# Swapping residues in an antibody designed against a glyoxalase-like protein

The target, a glyoxalase-like domain protein from Planctomycetaceae: MRIEHFAIYAEDTIELADWYCEKFGLKVVFRNEQQPPVFFVADESGMSIEIIGRPPRAQPIDFGDVFHFAFIVDDFDATVAELTAKGVPFEDEIQFADGAVRICYFADPAGNRGQVVYRSQPL

The starting antibody Fv: VH: QVELVQSGAEVKKPGESLKISCKGSGYKFGYYWLGWVRQAPGKGLEWMGIIWPVISLTRYSPSFQGQVTISADKSISTAYLQWSSLKASDTAMYYCARMGGLGSKSVLDYWGQGTLVTVSS VL: DIALTQPASVSGSPGQSITISCTGTSSDPGYKLVFSWYQQHPGKAPKLMIYEDSKRPSGVSNRFSGSKSGNTASLTISGLQAEDEADYYCSSLRTKKVAYVFGGGTKLTVL

This is the structural model for those sequences.
């Protein structure tokens, strides 16, 4: 058993899928004909992010504000610099274990929370 | 078409408050940083700061940190630049600009027409 | 912090080529500056002319070219025309905090 995907939400799934492809170099691996369409975007690892349509709501979806996903990277400074230059809106860096874990959170245009993470010791 | 339309010119006295606006149209407002640039009379361009409207994440130039407030209302595609107490040295042209993705790098690709703020006794 | 230094003015005659330089001071180790160039005519908003050191947006004449060597960017304008008379600003984005820096500007006079 392995993790295949997780889902994030947007009012406009086409625009959000394009944003991840442009900023993070992901590829569309699936699209259906729903309105708005469902996308799966992935990197070379084969794990997918599902982008699901969410219409405007009278009240917010209760996710808790701790939900996020993460891109693991080899060169933290270079990757964060490149993504920042593309306009990815990173919060300030957080470090753990004396720099053995380095994290930058970001907010995508649909309000989902992600991060870029470096680990000196892989999970 | 992408367009940034700023509020009209202002004539103010020292100590007064002011809030100027920049309304974006023709693009997804929450998909881009929006920035403010100052130009004092006869002087160069000075970057003031930017905002990510989705969560109102702001980044200020050190020269302007604590001197102005940048804010946005995504529901009406509008960003604001605000002073609580104007000084004569705030006399300048103020531009808003979208930080857009041409190629792989962000640039100030679309600019508002400017708002002239004159602060005098 | 980053500072960008430009000459205060340059001049040239119609049909000539001129180059405007922009030198970044590098107090930030490990960061490579990426430059853009803006043209501003009197009373007008700036216009993006060059991005990513050397690329032109759609609608910008190929008479404008950009290059970079180390932390020094160059804007070259070939075949000078009267309408090229303007102020030119280099700019760079600091990658650490999404902070823009502008050079002091260069006034181009076409004689």
């Amino acid at each position: 058993m392995r993790i295949e995907h997780f889902a994030i939400y947007a009012e406009d799934t086409i625009e959000l899928a394009d944003w991840y492809c442009e900023k993070f170099g992901l590829k569309v691996v699936f699209r259906n004909e729903q309105q708005p369409p469902v996308f799966f975007v992935a990197d070379e690892s084969g794990m997918s992010i599902e982008i699901i349509g969410r219409p405007p709501r009278a009240q917010p979806i209760d996710f808790g504000d701790v939900f996020h996903f993460a891109f693991i990277v080899d060169d933290f400074d270079a990757t964060v610099a490149e993504l920042t230059a593309k306009g990815v809106p990173f919060e300030d860096e957080i470090q753990f274990a004396d720099g053995a874990v380095r994290i930058c959170y970001f907010a995508d245009p649909a309000g989902n929370r992600g991060q870029v993470v470096y680990r000196s010791q892989p999970l | 078409q992408v367009e940034l339309v700023q509020s009209g010119a202002e004539v103010k006295k020292p100590g007064e408050s002011l809030k100027i606006s920049c309304k974006g149209s023709g693009y997804k407002f929450g998909y881009y940083w929006l920035g403010w640039v100052r130009q004092a009379p006869g002087k160069g361009l000075e970057w003031m700061g930017i905002i990510w409207p989705v969560i109102s994440l702001t980044r200020y130039s050190p020269s302007f940190q604590g001197q102005v407030t940048i804010s946005a209302d995504k529901s009406i595609s509008t960003a604001y630049l605000q002073w609580s107490s104007l000084k004569a040295s705030d006399t300048a042209m103020y531009y808003c600009a979208r930080m857009g993705g041409l190629g792989s790098k962000s640039v100030l690709d679309y600019w508002g027409q400017g708002t002239l703020v004159t602060v005098s006794s | 912090d980053i500072a960008l230094t430009q000459p205060a003015s340059v001049s040239g005659s119609p049909g000539q080529s001129i180059t405007i330089s922009c030198t970044g001071t590098s107090s930030d180790p490990g960061y490579k500056l990426v430059f853009s160039w803006y043209q501003q005519h009197p009373g007008k908003a700036p216009k993006l002319m060059i991005y990513e050191d050397s690329k032109r947006p759609s609608g910008v004449s190929n008479r404008f070219s950009g290059s970079k060597s180390g932390n020094t960017a160059s804007l070259t304008i070939s075949g000078l025309q009267a309408e090229d008379e303007a102020d030119y600003y280099c700019s760079s984005l600091r990658t650490k905090k999404v902070a823009y820096v502008f050079g002091g500007g260069t006034k181009l006079t076409v004689l």

The site combines helical patches around target Glu15, Trp19 and Ala85 with the loop from Gly87 to Asp92 and nearby Ala107 and Pro109. Antibody residues are labelled VH or VL, and unlabelled residues belong to the target. Numbering runs sequentially along each chain. Every structure and every verdict on binding here comes from computation, with nothing measured. Each round alters the current lead, initially the starting design.

Round 1. VH Lys28Asn comes with VL Val98Lys. The original lysine forms a salt bridge with Asp12 and rests against Glu15, while the valine touches Thr84. Predicted affinity is far lower, and the model cannot place the antibody reliably. Losing the charge pair may matter, but either swap could be responsible.

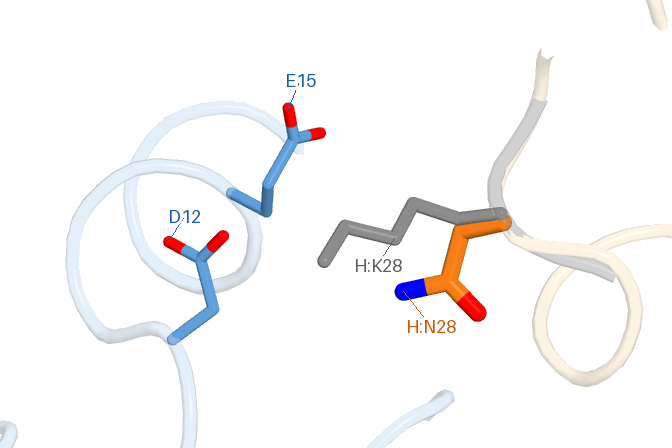
VH Lys28Asn overlaid on the earlier pose near Asp12 and Glu15, with the old side chain gray, the new one orange and target residues blue. Here and below, any dashes link polar atoms that lie close in one sampled model; only those that persist from model to model count as bonds in the text.

Round 2. VH Trp33Met replaces a residue that lies against Gly87 and Pro89 and hydrogen-bonds to the Gly87 backbone. By the model, the variant is much less likely to bind. No dependable pose emerges, plausibly because methionine offers neither tryptophan's flat face nor its ring NH.

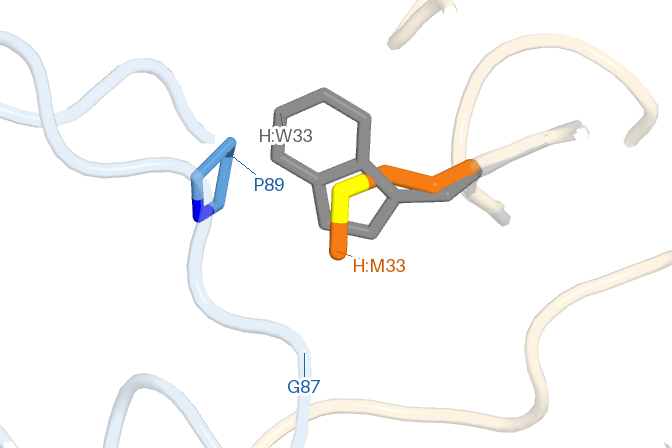
VH Trp33Met overlaid on the earlier pose beside Gly87 and Pro89.

Round 3. VH Tyr31Phe is paired with VH Trp52Tyr. VH Tyr31 contacts Glu15, Trp19 and Pro109 and hydrogen-bonds to the Leu16 backbone; VH Trp52 contacts Pro89 and Pro109 and hydrogen-bonds to the Ala107 backbone. Predicted affinity drops sharply, leaving the pose uncertain. Simply staying aromatic seems insufficient at one or both positions.

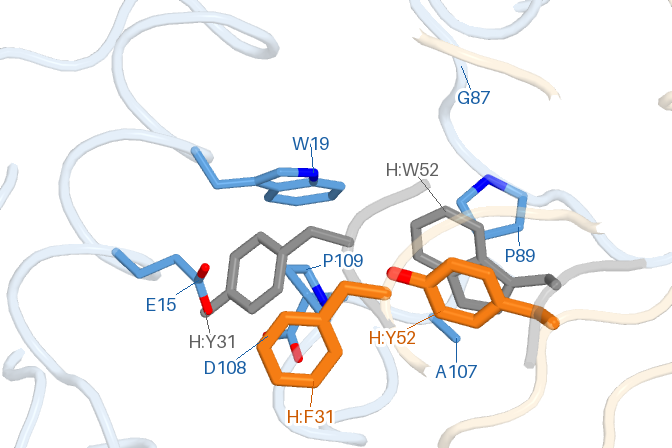
VH Tyr31Phe and VH Trp52Tyr among target residues including Trp19, Pro89, Ala107 and Pro109.

Round 4. VH Leu57Tyr changes a side chain that leans on Pro89. The model finds binding far less likely and gives no trustworthy arrangement. A rigid, bulkier ring may fit poorly against this loop.

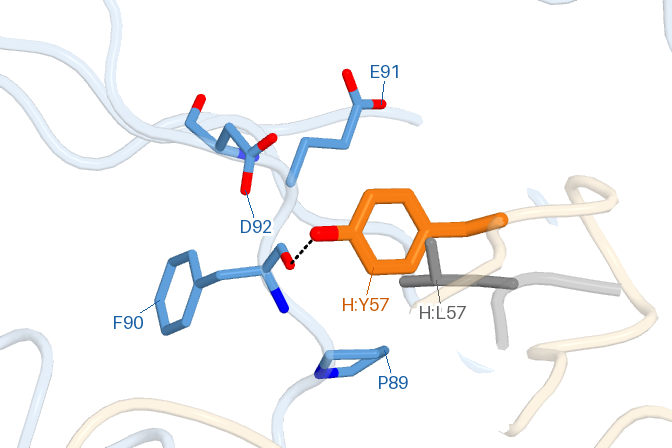
VH Leu57Tyr beside the target loop from Pro89 to Asp92.

Round 5. VH Gly30Asn and VH Ser104Lys alter the rim, where the glycine grazes Pro109 and the serine brushes Ala85 and Lys86. Predicted affinity is higher, and both swaps enter the current lead. The new residues make the same glancing contacts. Elsewhere, VH Tyr31 settles against Leu16 and VL Val98 leaves Thr84. The benefit may be indirect, and neither swap can be credited alone.

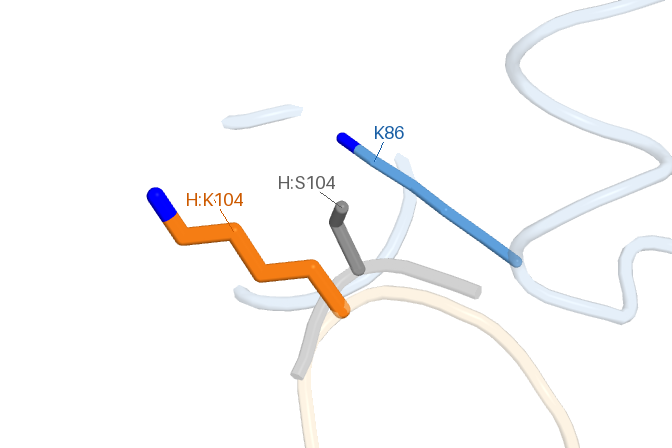
VH Ser104Lys near Lys86.

Round 6. VH Tyr31Gly removes the ring lodged among Glu15, Leu16, Trp19 and Pro109, while VH Leu57Phe replaces the leucine on Pro89. This pair is much less likely to bind, by the model, and its placement is unresolved. An emptied space at the first position, crowding at the second, or both could explain it.

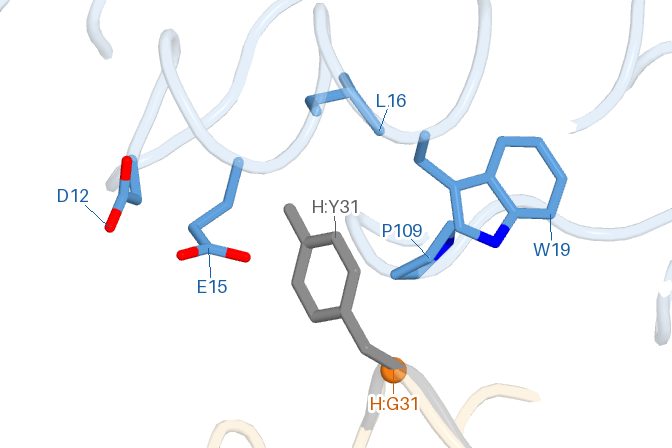
VH Tyr31Gly overlaid on the earlier pose near Glu15, Leu16, Trp19 and Pro109.

Round 7. VH Tyr31Asn changes only that tyrosine, with its helix contacts and hydrogen bond to Leu16. Predicted affinity falls steeply, and no reliable contacts can be read. Asparagine can hydrogen-bond, but is probably too short to reach the same partner or cover the same surface.

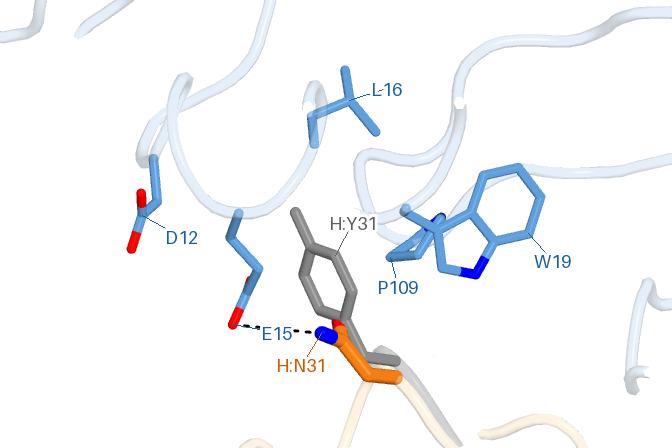
VH Tyr31Asn with Asp12, Glu15, Leu16, Trp19 and Pro109.

Round 8. VH Lys104Tyr replaces the lysine that skims Ala85 and Lys86. Predicted affinity is lower, so the lysine stays. The tyrosine only just reaches Glu22, and VH Ser106 loses a hydrogen bond to the Lys86 backbone. The ring may shift this antibody loop while adding little contact of its own.

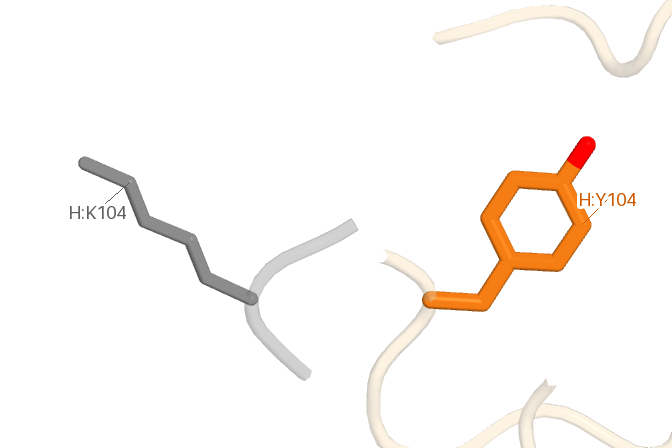
VH Lys104Tyr, with the earlier antibody overlaid on the new pose and no target residue close enough to draw.

Round 9. VH Leu57Ile exchanges the leucine on Pro89 for its isomer. Binding becomes far less likely in the model, with no settled pose. Isoleucine is the same size but branches closer to the backbone, suggesting that this position depends on shape as well as hydrophobicity.

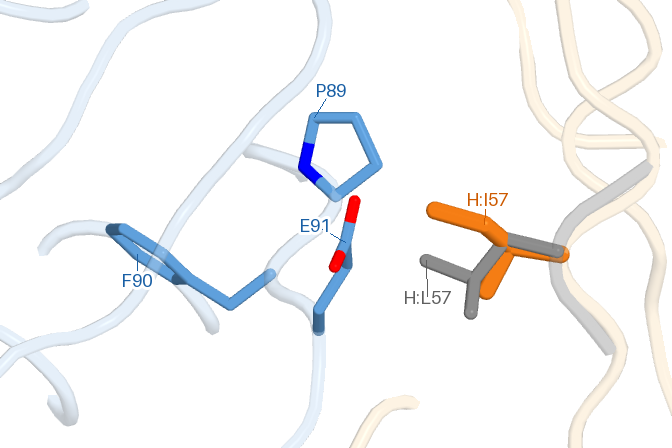
VH Leu57Ile next to Pro89, Phe90 and Glu91.

Round 10. VH Ile55Met lengthens a side chain that sits against Ala107. The result is a much lower predicted affinity. Methionine still meets Ala107, though VH Tyr31 loses its packing against Leu16. A longer, more flexible chain may disturb the fit, but these modest contact changes do not explain so large a drop.

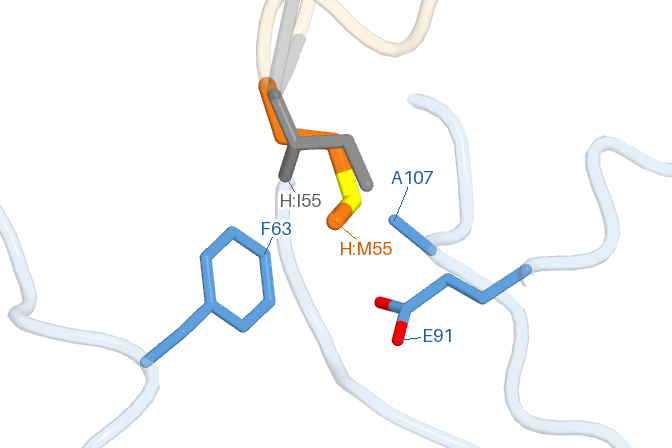
VH Ile55Met with Phe63, Glu91 and Ala107.

Round 11. VH Arg59Leu replaces an arginine that forms a salt bridge with Asp92 and hydrogen-bonds to the Phe90 backbone. The model rates this variant far less likely to bind and cannot position it with confidence. Leucine's side chain can make neither polar interaction, which is the likely cause.

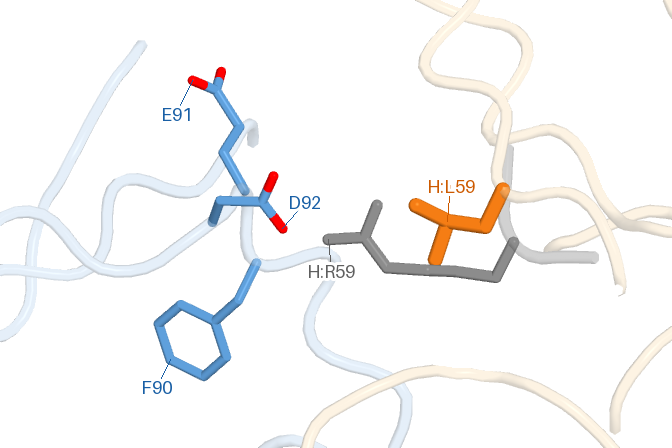
VH Arg59Leu beside Phe90, Glu91 and Asp92.

Round 12. VH Tyr31His, at the contact with Leu16, Trp19 and their neighbours, joins VH Lys104Tyr, at the fringe near Ala85 and Lys86. Predicted affinity is far lower, and the pose is unclear. VH Lys104Tyr alone costs less in round 8, so histidine probably adds to the loss, perhaps because it lacks tyrosine's reach.

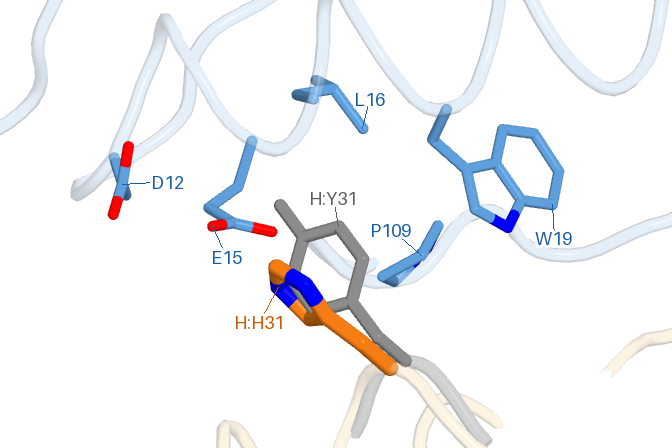
VH Tyr31His overlaid on the earlier pose near Glu15, Leu16, Trp19 and Pro109.

Round 13. VH Ile55Pro revisits the residue against Ala107. By the model, binding is much less likely, and no convincing complex forms. Proline restricts the backbone and removes its NH, which could distort the loop that also carries VH Trp52 and VH Leu57.

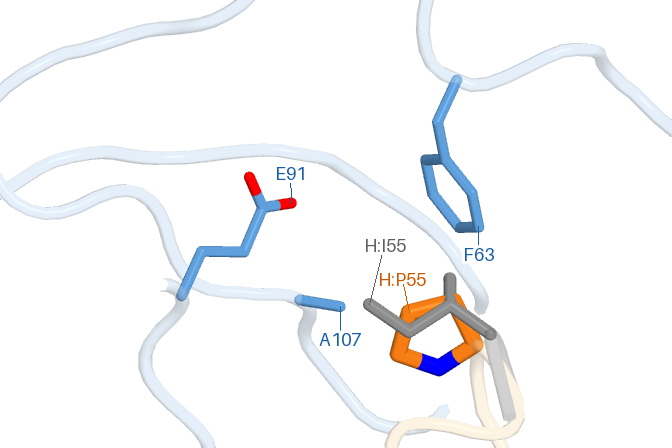
VH Ile55Pro near Phe63, Glu91 and Ala107.

Round 14. VH Ile55Thr puts a smaller, more polar residue at that same Ala107 contact. Predicted affinity rises, and the swap joins the current lead. Threonine only grazes Ala107, so extra contact is not the explanation. It keeps isoleucine's branching near the backbone, which methionine and proline lack, and may preserve the loop's shape with less bulk.

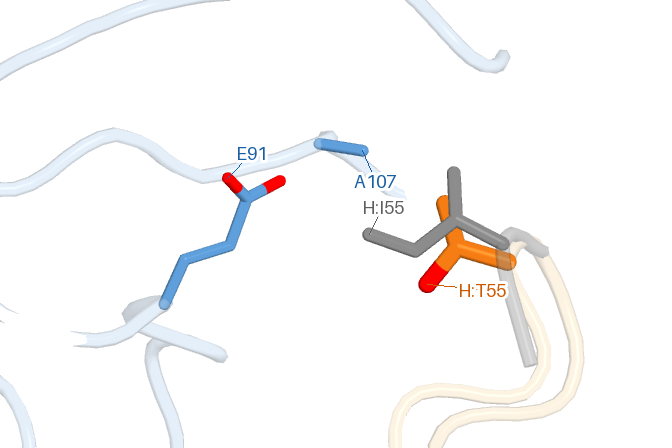
VH Ile55Thr beside Glu91 and Ala107.

Round 15. VH Lys105Val replaces a lysine resting on Ala85. The variant is more likely to bind, by the model, and becomes the current lead. Valine keeps the Ala85 contact and VL Thr95 now meets Ala81, while VH Lys28 loses its packing against Asp12 but retains the salt bridge. A compact, nonpolar side chain plausibly suits this alanine-bearing face of the helix.

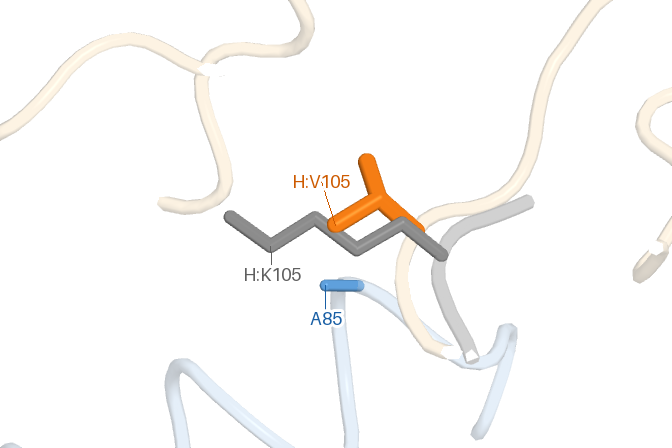
VH Lys105Val next to Ala85.

Round 16. VH Trp52Tyr is combined with VL Thr95Trp. The original tryptophan spans Pro89 and Pro109 and hydrogen-bonds to the Ala107 backbone; the threonine lies along Ala81, Thr84 and Ala85. Predicted affinity is far lower, so neither swap is kept. VH Tyr52 touches Pro89 and Ala107 but loses Pro109 and the hydrogen bond, and VL Trp95 retains only Ala81. Both seem to fit less well, though their shares of the loss cannot be separated.

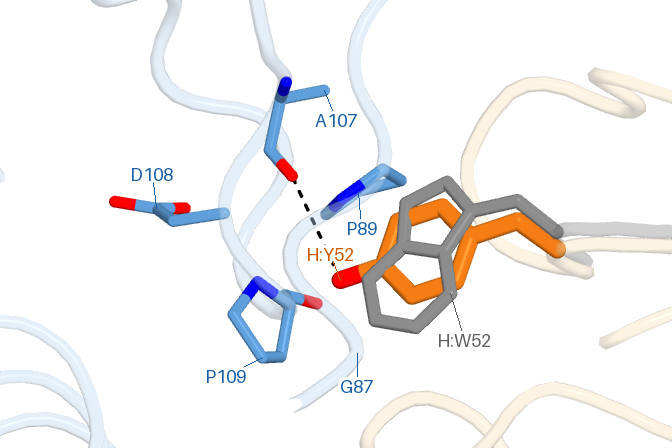
VH Trp52Tyr with Gly87, Pro89, Ala107, Asp108 and Pro109.

The best design of the series is the lead from round 15, carrying VH Gly30Asn, VH Ile55Thr, VH Ser104Lys and VH Lys105Val. Its predicted affinity is far higher than the starting design's, and its interface is modelled with confidence.

Its sequence: VH: QVELVQSGAEVKKPGESLKISCKGSGYKFNYYWLGWVRQAPGKGLEWMGIIWPVTSLTRYSPSFQGQVTISADKSISTAYLQWSSLKASDTAMYYCARMGGLGKVSVLDYWGQGTLVTVSS VL: DIALTQPASVSGSPGQSITISCTGTSSDPGYKLVFSWYQQHPGKAPKLMIYEDSKRPSGVSNRFSGSKSGNTASLTISGLQAEDEADYYCSSLRTKKVAYVFGGGTKLTVL

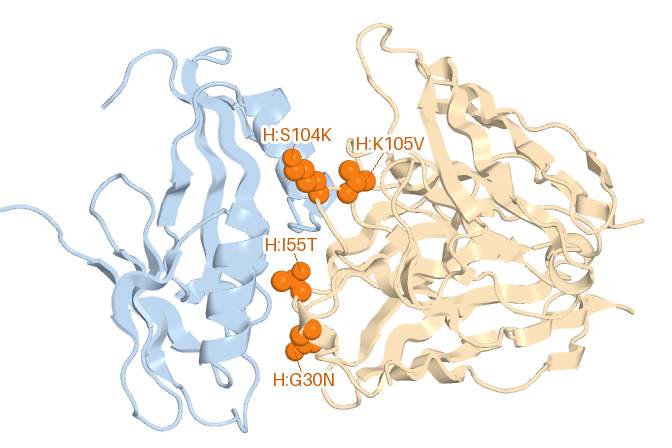
The whole final complex, with the target pale blue, the antibody pale orange and side chains that differ from the start as orange spheres.

For this target, the predictions favor large aromatic residues that both cover surface and hydrogen-bond to exposed backbone. VH Tyr31 does this at the Leu16 helix and VH Trp33 at Gly87 and Pro89. VH Trp52 appears to do likewise between Pro89 and Pro109, although it is never swapped alone. Along the target loop, they favor leucine at VH 57 and arginine at VH 59, facing Asp92. In the final model, VH Lys28 and VL Lys97 also form salt bridges with Asp12 and Asp92 respectively, and VH Ser106 hydrogen-bonds to the backbone of Ala85 and Lys86.

Near the target's alanines, the predictions lean toward compact, branched side chains: threonine at VH 55, valine at VH 105 and, less certainly, threonine at VL 95. They argue against shrinking the central aromatics, putting leucine at VH 59, using a ring or isoleucine at VH 57, placing methionine or proline at VH 55, or trading the lysine at VH 104 for tyrosine.